Designing a nanobody against ribosomal protein uS15

The site on bacterial small ribosomal subunit protein uS15 posed a problem of mixed chemistry: its helices and loops set hydrophobic side chains among polar and charged ones. A binder had to cover nonpolar surface while offering partners to any polar groups it cut off from water. Nothing here was measured; the structures and outcomes were all computed.

Target sequence: MAITPDQKKQLIESYRRDDTDTGSPEVQVAILTTRIEYLTRHFQTHSKDHGSRRGLLQLVGQRRRLLKYLRNTDAGRYQTLIGRLGLRR

Starting nanobody (VHH) sequence: EVQLVESGGGLVQPGGSLTLSCAASGFTDSSGAMAWYRQAPGKKRELVAYITSLGITNYMDSVKGRFTISRDNAKNSVYLQMNSLRAEDTAVYYCAKLIVDDDDDEVELYDYWGQGTLVTVSS

Co-folded model of the target and the binder:
Amino acid sequence: MAITPDQKKQLIESYRRDDTDTGSPEVQVAILTTRIEYLTRHFQTHSKDHGSRRGLLQLVGQRRRLLKYLRNTDAGRYQTLIGRLGLRR
Amino acid sequence: EVQLVESGGGLVQPGGSLTLSCAASGFTDSSGAMAWYRQAPGKKRELVAYITSLGITNYMDSVKGRFTISRDNAKNSVYLQMNSLRAEDTAVYYCAKLIVDDDDDEVELYDYWGQGTLVTVSS
Repeated sequence: MAITPDQKKQLIESYRRDDTDTGSPEVQVAILTTRIEYLTRHFQTHSKDHGSRRGLLQLVGQRRRLLKYLRNTDAGRYQTLIGRLGLRR
Repeated sequence: EVQLVESGGGLVQPGGSLTLSCAASGFTDSSGAMAWYRQAPGKKRELVAYITSLGITNYMDSVKGRFTISRDNAKNSVYLQMNSLRAEDTAVYYCAKLIVDDDDDEVELYDYWGQGTLVTVSS
């Protein structure tokens, strides 16, 4: 895993909903997105690393479930988050 | 069709500076990591710098402290500020973008490359 503690702290600070938030869907999705994108760069040069591919699929699944949860419970927060992430619905 | 177009390459003296730009067009969103690679004559293409969609950066060791990657998601663009240039930085620089597509319950990886911009550092 290539995300440093400082990078993780930056993501938490940027996506937290308030000063006490360390685990909201927004924070978790931001961390997952960064891990997904870092891991996918690895596959550009290590396409046969099947162990890392299973990890990628788990991260993508976790992000999908959190986004679905947020969409179903608070559509306004969901729309704000996907706009910040640059994702389409 | 999707495109990555690099610009900003040229001839520069050692110790000089250049800013490379890469404009991405035709993408439906601004997600996905972006990177600069380079390839010197007779050498393998190598990763220079990498930036995630959320702004997390990584650099190859030989350029740390000299190069800065940044992105503007609203413009779907990535930049490479190159300072303190050396002869070994001479290469064709390529912009690349990686997309994870999981819309159909299948995860697909797509990478896109520009045509490159030449940087020559010559005394």

Residues were numbered sequentially along each chain, without an antibody numbering scheme. A script chose the substitutions, all in the binder. Each candidate was built on and compared with the baseline, the best design up to that point.

The first candidate combined p.Ala33Ser in CDR1 with p.Leu54Gly in CDR2, and predicted binding was essentially unchanged. Binder Leu54 had rested against target Leu11, Tyr15, Ala30, Thr33 and Leu85, a largely hydrophobic patch that glycine hardly reached. Binder Ala33 had only grazed target Glu37, whereas serine hydrogen-bonded to target Arg41. That gain may have offset the lost packing. Neither substitution was kept.

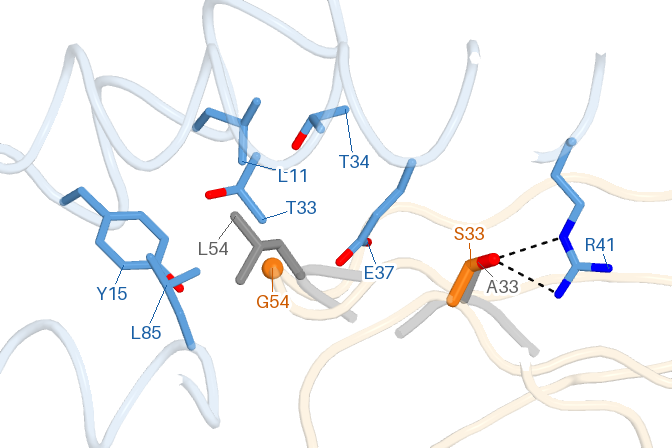
Binder p.Ala33Ser and p.Leu54Gly, with old side chains in gray, new ones in orange and target residues, including Leu11, Tyr15, Glu37, Arg41 and Leu85, in blue. In every panel, a dashed line is a polar contact in that particular model; the description keeps to bonds found in a majority of the models.

With p.Ile56Phe in CDR2, predicted binding was improved. Isoleucine had contacted target Gln7, Leu11 and Thr34; phenylalanine kept these and reached target Gln10 too. The broad ring probably covered this helical surface more fully, outweighing a lost hydrogen bond between the backbone of binder Thr57 and target Gln7. This candidate became the baseline.

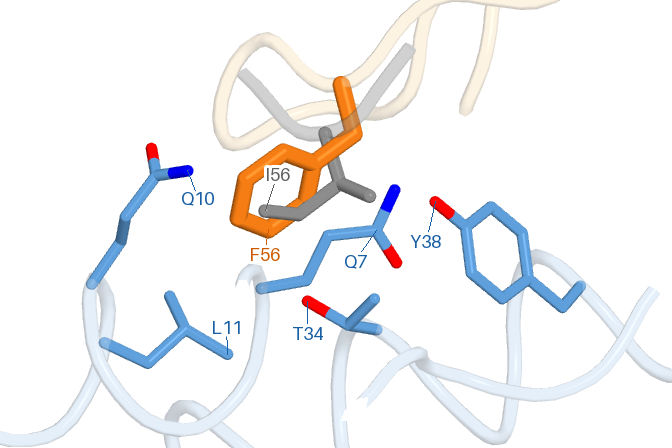
Binder p.Ile56Phe with target Gln7, Gln10, Leu11 and Thr34.

The candidate carrying p.Ser53His in CDR2 and p.Leu98Ile in CDR3 ranked far worse. Binder Ser53 had hydrogen-bonded to target Glu37 through both backbone and side chain. Histidine kept the backbone bond, but its side chain bonded to the backbone of target Leu85 instead, and binder Ser30 lost its bond to target Gly86. Binder Ile98 met target Thr40 and Gln44 as leucine had. The contacts therefore cast suspicion on histidine, although it was never tested alone.

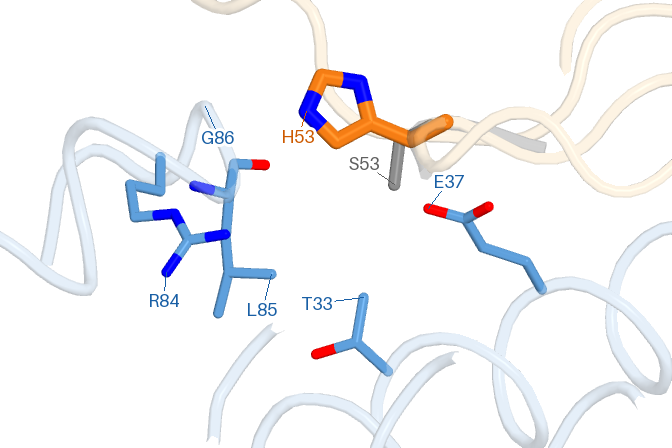
Binder p.Ser53His with target Glu37, Leu85 and Gly86.

In CDR1, p.Ser30Val with p.Gly32Leu was predicted to weaken binding. Binder Ser30 had shared a backbone-to-backbone hydrogen bond with target Gly86, which valine merely lay against. Binder Gly32 had brushed target Glu37, while leucine found no lasting partner. Binder Asp29 also lost contact with target Gly86, Leu87 and Arg88, suggesting that the bulkier pair had displaced the loop.

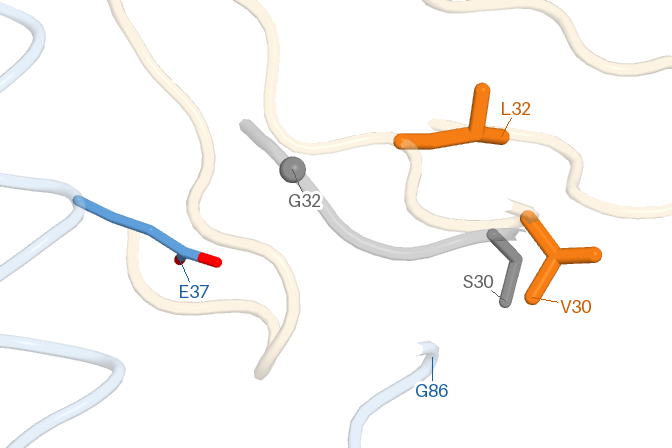
Binder p.Ser30Val and p.Gly32Leu with target Glu37 and Gly86.

For p.Tyr50Trp with p.Phe56Ser, both in CDR2, the predicted effect was negative. Tryptophan still lay against target Tyr38 and Arg41 and touched target Glu37, but lost tyrosine's hydrogen bond to that glutamate's backbone. Of phenylalanine's partners, the small serine retained only target Gln7. Either loss could have mattered, and a new hydrogen bond from binder Asn58 to target Tyr38 apparently did not compensate.

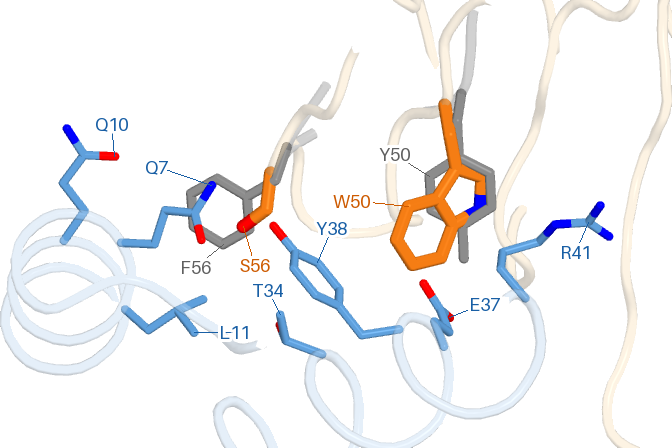
Binder p.Tyr50Trp and p.Phe56Ser with target Gln7, Leu11, Glu37, Tyr38 and Arg41.

Another CDR2 pair, p.Thr52Ser and p.Leu54Asp, greatly reduced predicted binding. In the baseline, binder Thr52 had contacted target Glu37 and Tyr38, and binder Leu54 had contacted target Ala30 and Leu85. The candidate could not be placed reliably, leaving no new contacts to interpret. One plausible cost was putting a charge into a hydrophobic patch, a penalty the earlier glycine would not have paid.

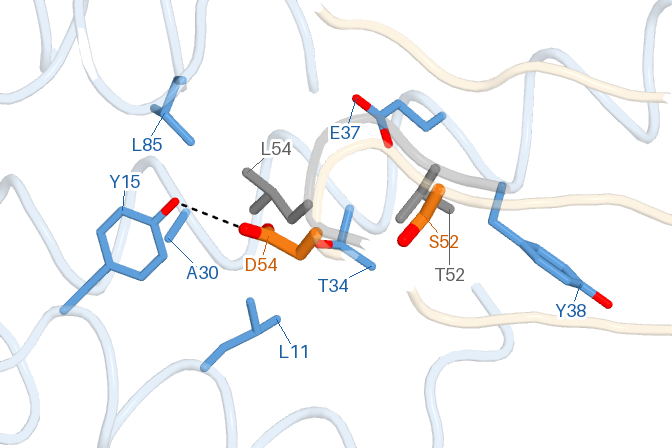
Binder p.Thr52Ser and p.Leu54Asp with target Ala30, Glu37, Tyr38 and Leu85.

On its own, p.Leu109Ile in CDR3 left predicted binding about the same. Both isomers sat against target Phe43 and Leu56, and isoleucine also reached target Thr40. This surface seemed to accept either aliphatic shape, and the baseline retained leucine.

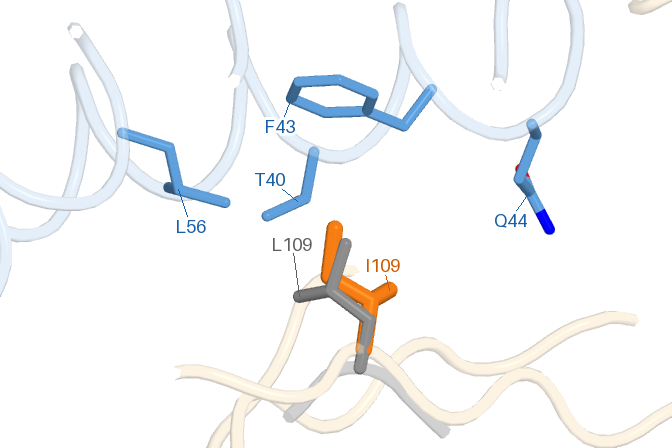
Binder p.Leu109Ile with target Thr40, Phe43, Gln44 and Leu56.

The predicted effect of p.Thr28Phe in CDR1 was neutral. Threonine had scarcely reached target Arg88, while phenylalanine settled against it. Aromatic rings can pair favorably with arginine, but this added contact brought no evident benefit and was not carried forward.

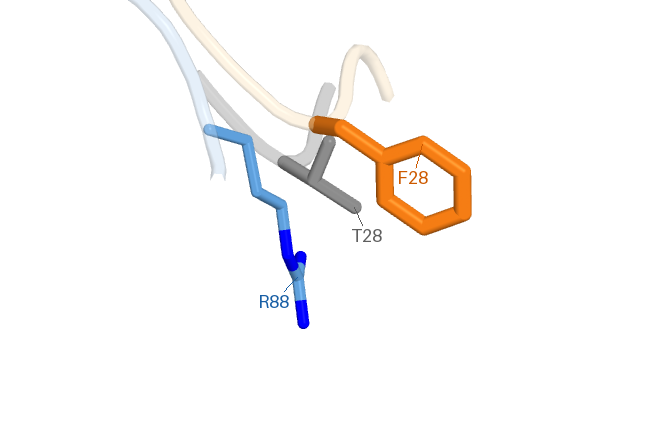
Binder p.Thr28Phe with target Arg88.

At the neighboring position, p.Asp29Glu ranked about level with the baseline and was not adopted. Aspartate had lain along target Gly86, Leu87 and Arg88. Glutamate, longer but equally charged, kept only target Leu87, while binder Ser31 gained packing against target Gly86. The loop seemed to absorb the change at little cost.

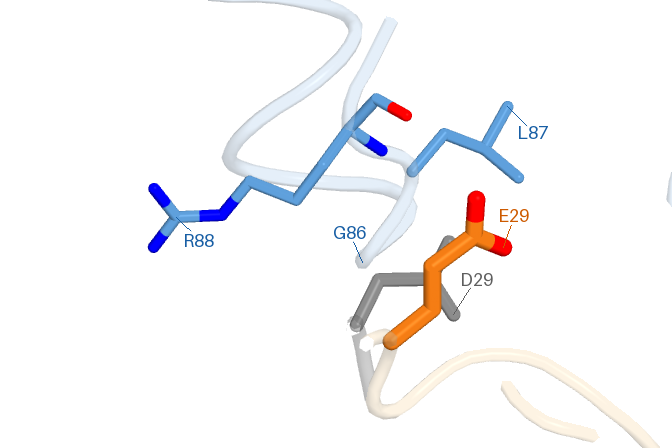
Binder p.Asp29Glu with target Gly86, Leu87 and Arg88.

When p.Phe56Asn in CDR2 accompanied p.Asp111His in CDR3, predicted binding was reduced. Asparagine hydrogen-bonded to target Thr34 but gave up the ring's contacts with target Gln7, Gln10 and Leu11. Binder position 111 went from skimming target Gln44 to resting on target Phe43, and binder Leu98 lost target Gln44. As with serine, a small polar side chain was probably a poor exchange for the ring, though histidine may have contributed.

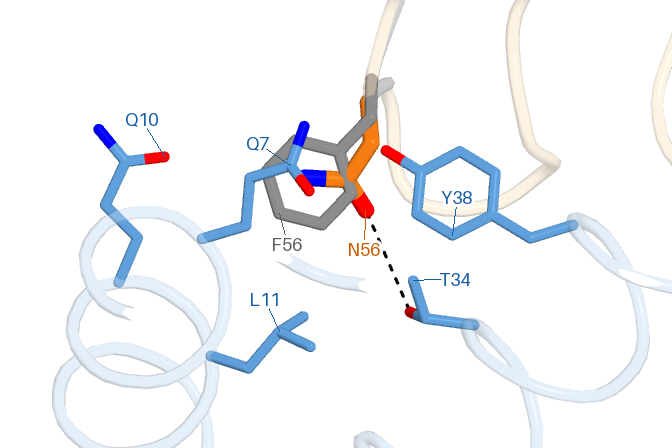
Binder p.Phe56Asn with target Gln7, Gln10, Leu11 and Thr34.

After p.Ser30Thr in CDR1, predicted binding was effectively unchanged, so serine stayed. Threonine preserved the backbone hydrogen bond to target Gly86, and binder Asp111 gained a hydrogen bond to target Gln44. Either small hydroxyl-bearing residue appeared compatible with the loop's shape.

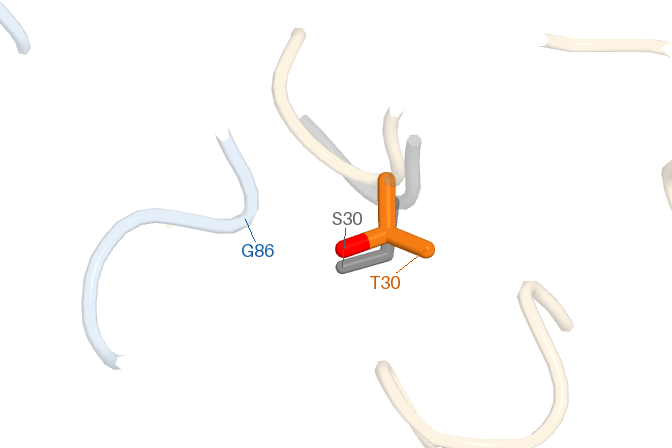
Binder p.Ser30Thr with target Gly86.

Pairing p.Ser30Ile in CDR1 with p.Ser53Thr in CDR2 gave a candidate that ranked worse. Threonine maintained serine's hydrogen bonds to target Glu37. Isoleucine, however, lost the bond to target Gly86 and made no stable contact, while binder Asp29 again let go of target Gly86, Leu87 and Arg88. This release of CDR1 may have outweighed the gains at binder Asp111, a salt bridge to target Arg41 and a hydrogen bond to target Gln44.

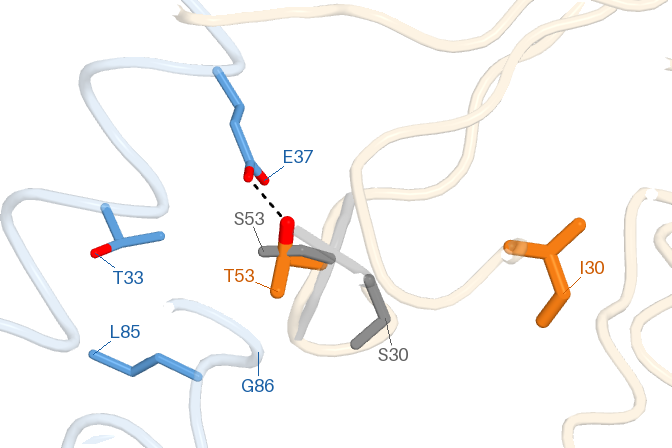
Binder p.Ser30Ile and p.Ser53Thr with target Glu37 and Gly86.

Together, p.Leu54Gly and p.Phe56Asn in CDR2 had a strongly negative predicted effect. The leucine had covered target Ala30 and Leu85, and the phenylalanine target Gln7, Gln10, Leu11 and Thr34. No trustworthy arrangement of the new complex emerged. Since glycine had been tolerated in a binder with Ser33 and Ile56, removing both hydrophobic side chains at once was a likely cause.

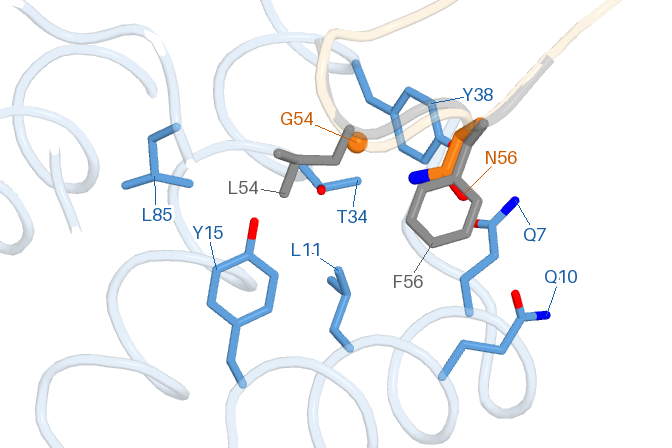
Binder p.Leu54Gly and p.Phe56Asn, overlaid on the baseline's pose, with target Gln7, Gln10, Leu11, Thr34 and Leu85.

The combination of p.Ser31Val in CDR1 and p.Leu109Trp in CDR3 was predicted to weaken binding severely. Binder Ser31 had bonded backbone to backbone with target Gly86, and binder Leu109 had fitted against target Phe43 and Leu56. The candidate's position on the target was too uncertain to explain the result. Tryptophan may have been too large, or valine may have disturbed CDR1.

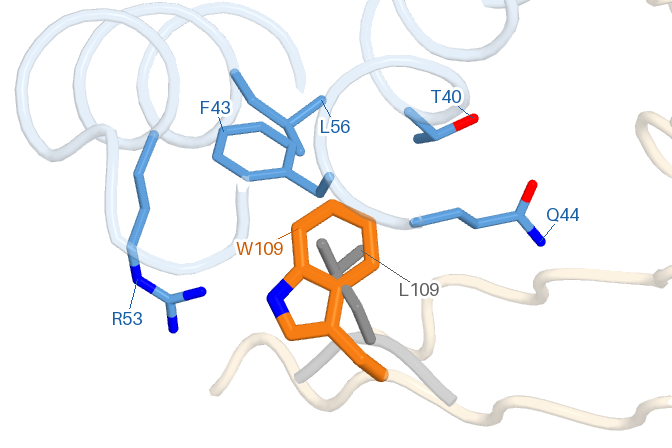
Binder p.Leu109Trp with target Thr40, Phe43, Arg53 and Leu56.

For p.Ala33Thr in CDR1 with p.Thr52Val in CDR2, the predicted effect was positive, and both entered the baseline. Binder position 33 loosened its contact with target Glu37, while binder Val52 met target Glu37 and Tyr38 just as threonine had. These contacts did not explain the gain. Exchanging a hydroxyl for a methyl beside an aromatic ring might have made burial easier, but neither substitution could be credited separately.

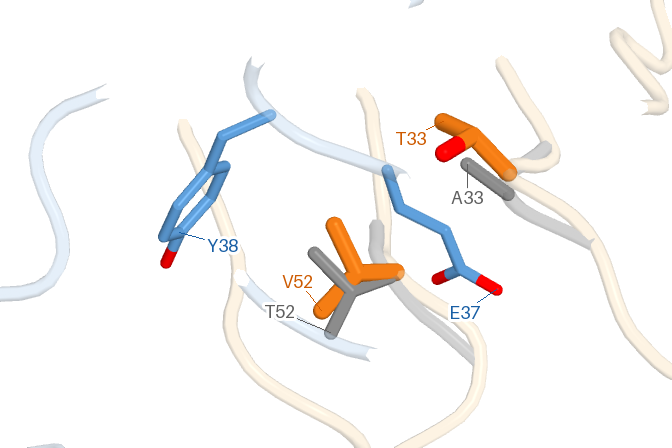
Binder p.Ala33Thr and p.Thr52Val with target Glu37 and Tyr38.

Introducing p.Ser53Thr and p.Leu54Phe into CDR2 reduced predicted binding. Threonine retained the hydrogen bonds to target Glu37. Phenylalanine kept leucine's contacts with target Leu11, Tyr15, Ala30 and Leu85 and added target Thr33. No lost contact accounted for the decline, although two enlarged neighbors might have strained the fit.

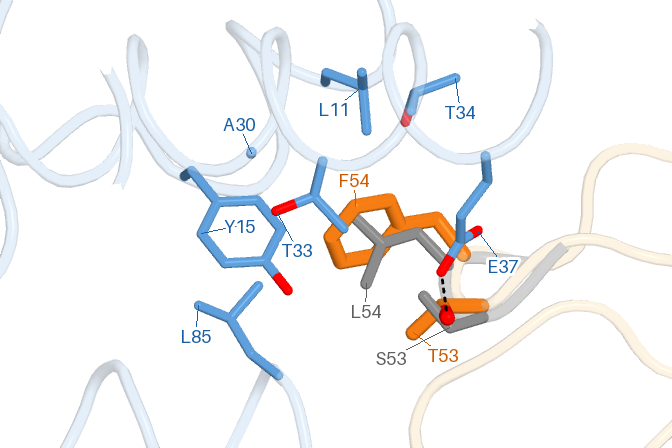
Binder p.Ser53Thr and p.Leu54Phe with target Leu11, Tyr15, Ala30, Thr33, Glu37 and Leu85.

In CDR3, p.Asp103Ser with p.Leu109Ile was predicted to strengthen binding, and both were carried forward. Serine, like aspartate, made only glancing contact with target Arg64. That arginine, however, lost a salt bridge to binder Asp102 and gained a hydrogen bond to the backbone of binder Asp104. Isoleucine kept target Thr40, Phe43 and Leu56 and added target Gln44. Because isoleucine alone had been neutral on an earlier baseline, the gain probably involved serine, perhaps by easing repulsion within this very acidic loop.

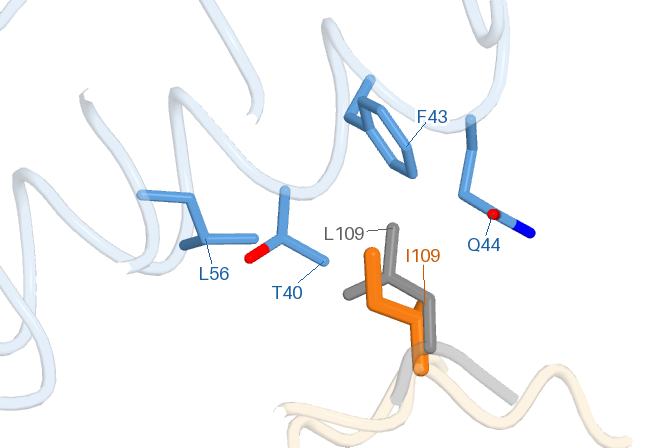
Binder p.Leu109Ile with target Thr40, Phe43, Gln44 and Leu56.

On this baseline, p.Asp29Glu in CDR1 made no appreciable difference to predicted binding. Glutamate lost contact with target Gly86 but still lay against target Leu87 and Arg88 and hydrogen-bonded to the latter's backbone. Either acid seemed adequate, and aspartate remained.

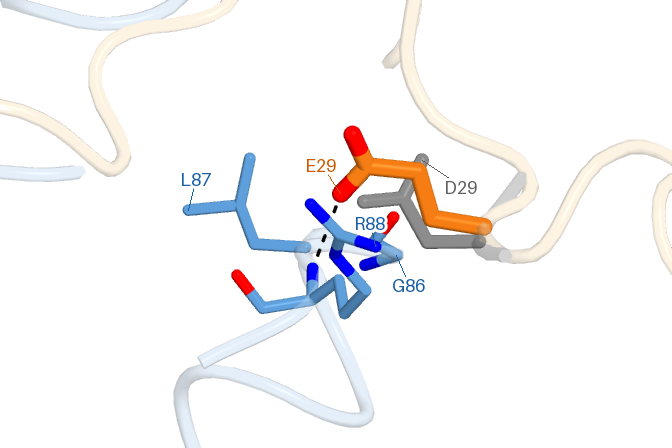
Binder p.Asp29Glu with target Gly86, Leu87 and Arg88.

The best design overall carried p.Ala33Thr, p.Thr52Val, p.Ile56Phe, p.Asp103Ser and p.Leu109Ile. It ranked far better than the starting nanobody, and its interface was predicted with confidence.

Final sequence: EVQLVESGGGLVQPGGSLTLSCAASGFTDSSGTMAWYRQAPGKKRELVAYIVSLGFTNYMDSVKGRFTISRDNAKNSVYLQMNSLRAEDTAVYYCAKLIVDDSDDEVEIYDYWGQGTLVTVSS

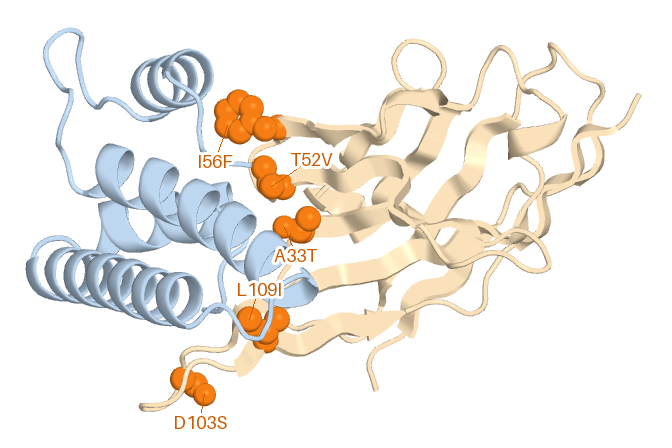
The whole final complex, with the target in pale blue, the binder in pale orange and side chains that differ from the start as orange spheres.

Against this target, the predictions favored a CDR2 that combined hydrophobic cover with hydrogen bonding. Binder Phe56, the only substitution to help when tested alone, spread over target Gln7, Gln10, Leu11 and Thr34. Beside it, binder Leu54 covered the patch around target Leu85, binder Tyr50 and Val52 met target Tyr38, and the small binder Ser53 bonded to target Glu37. In CDR1, they favored small residues, with serine or threonine at 30 and serine at 31 holding backbone bonds to target Gly86. In CDR3, aliphatic side chains at 98, 100, 107 and 109 lined the target helices, and the preferred binder paired Ile109 with Ser103 while offering backbone hydrogen bonds to target Arg64.

The predictions disfavored binders with a small polar residue at 56, aspartate or phenylalanine at 54, a larger residue at 53, branched hydrophobic residues at 30 to 32, or tryptophan at 50 or 109. Each of these warnings came from paired substitutions, so the evidence was firmer against the combinations than against any single residue.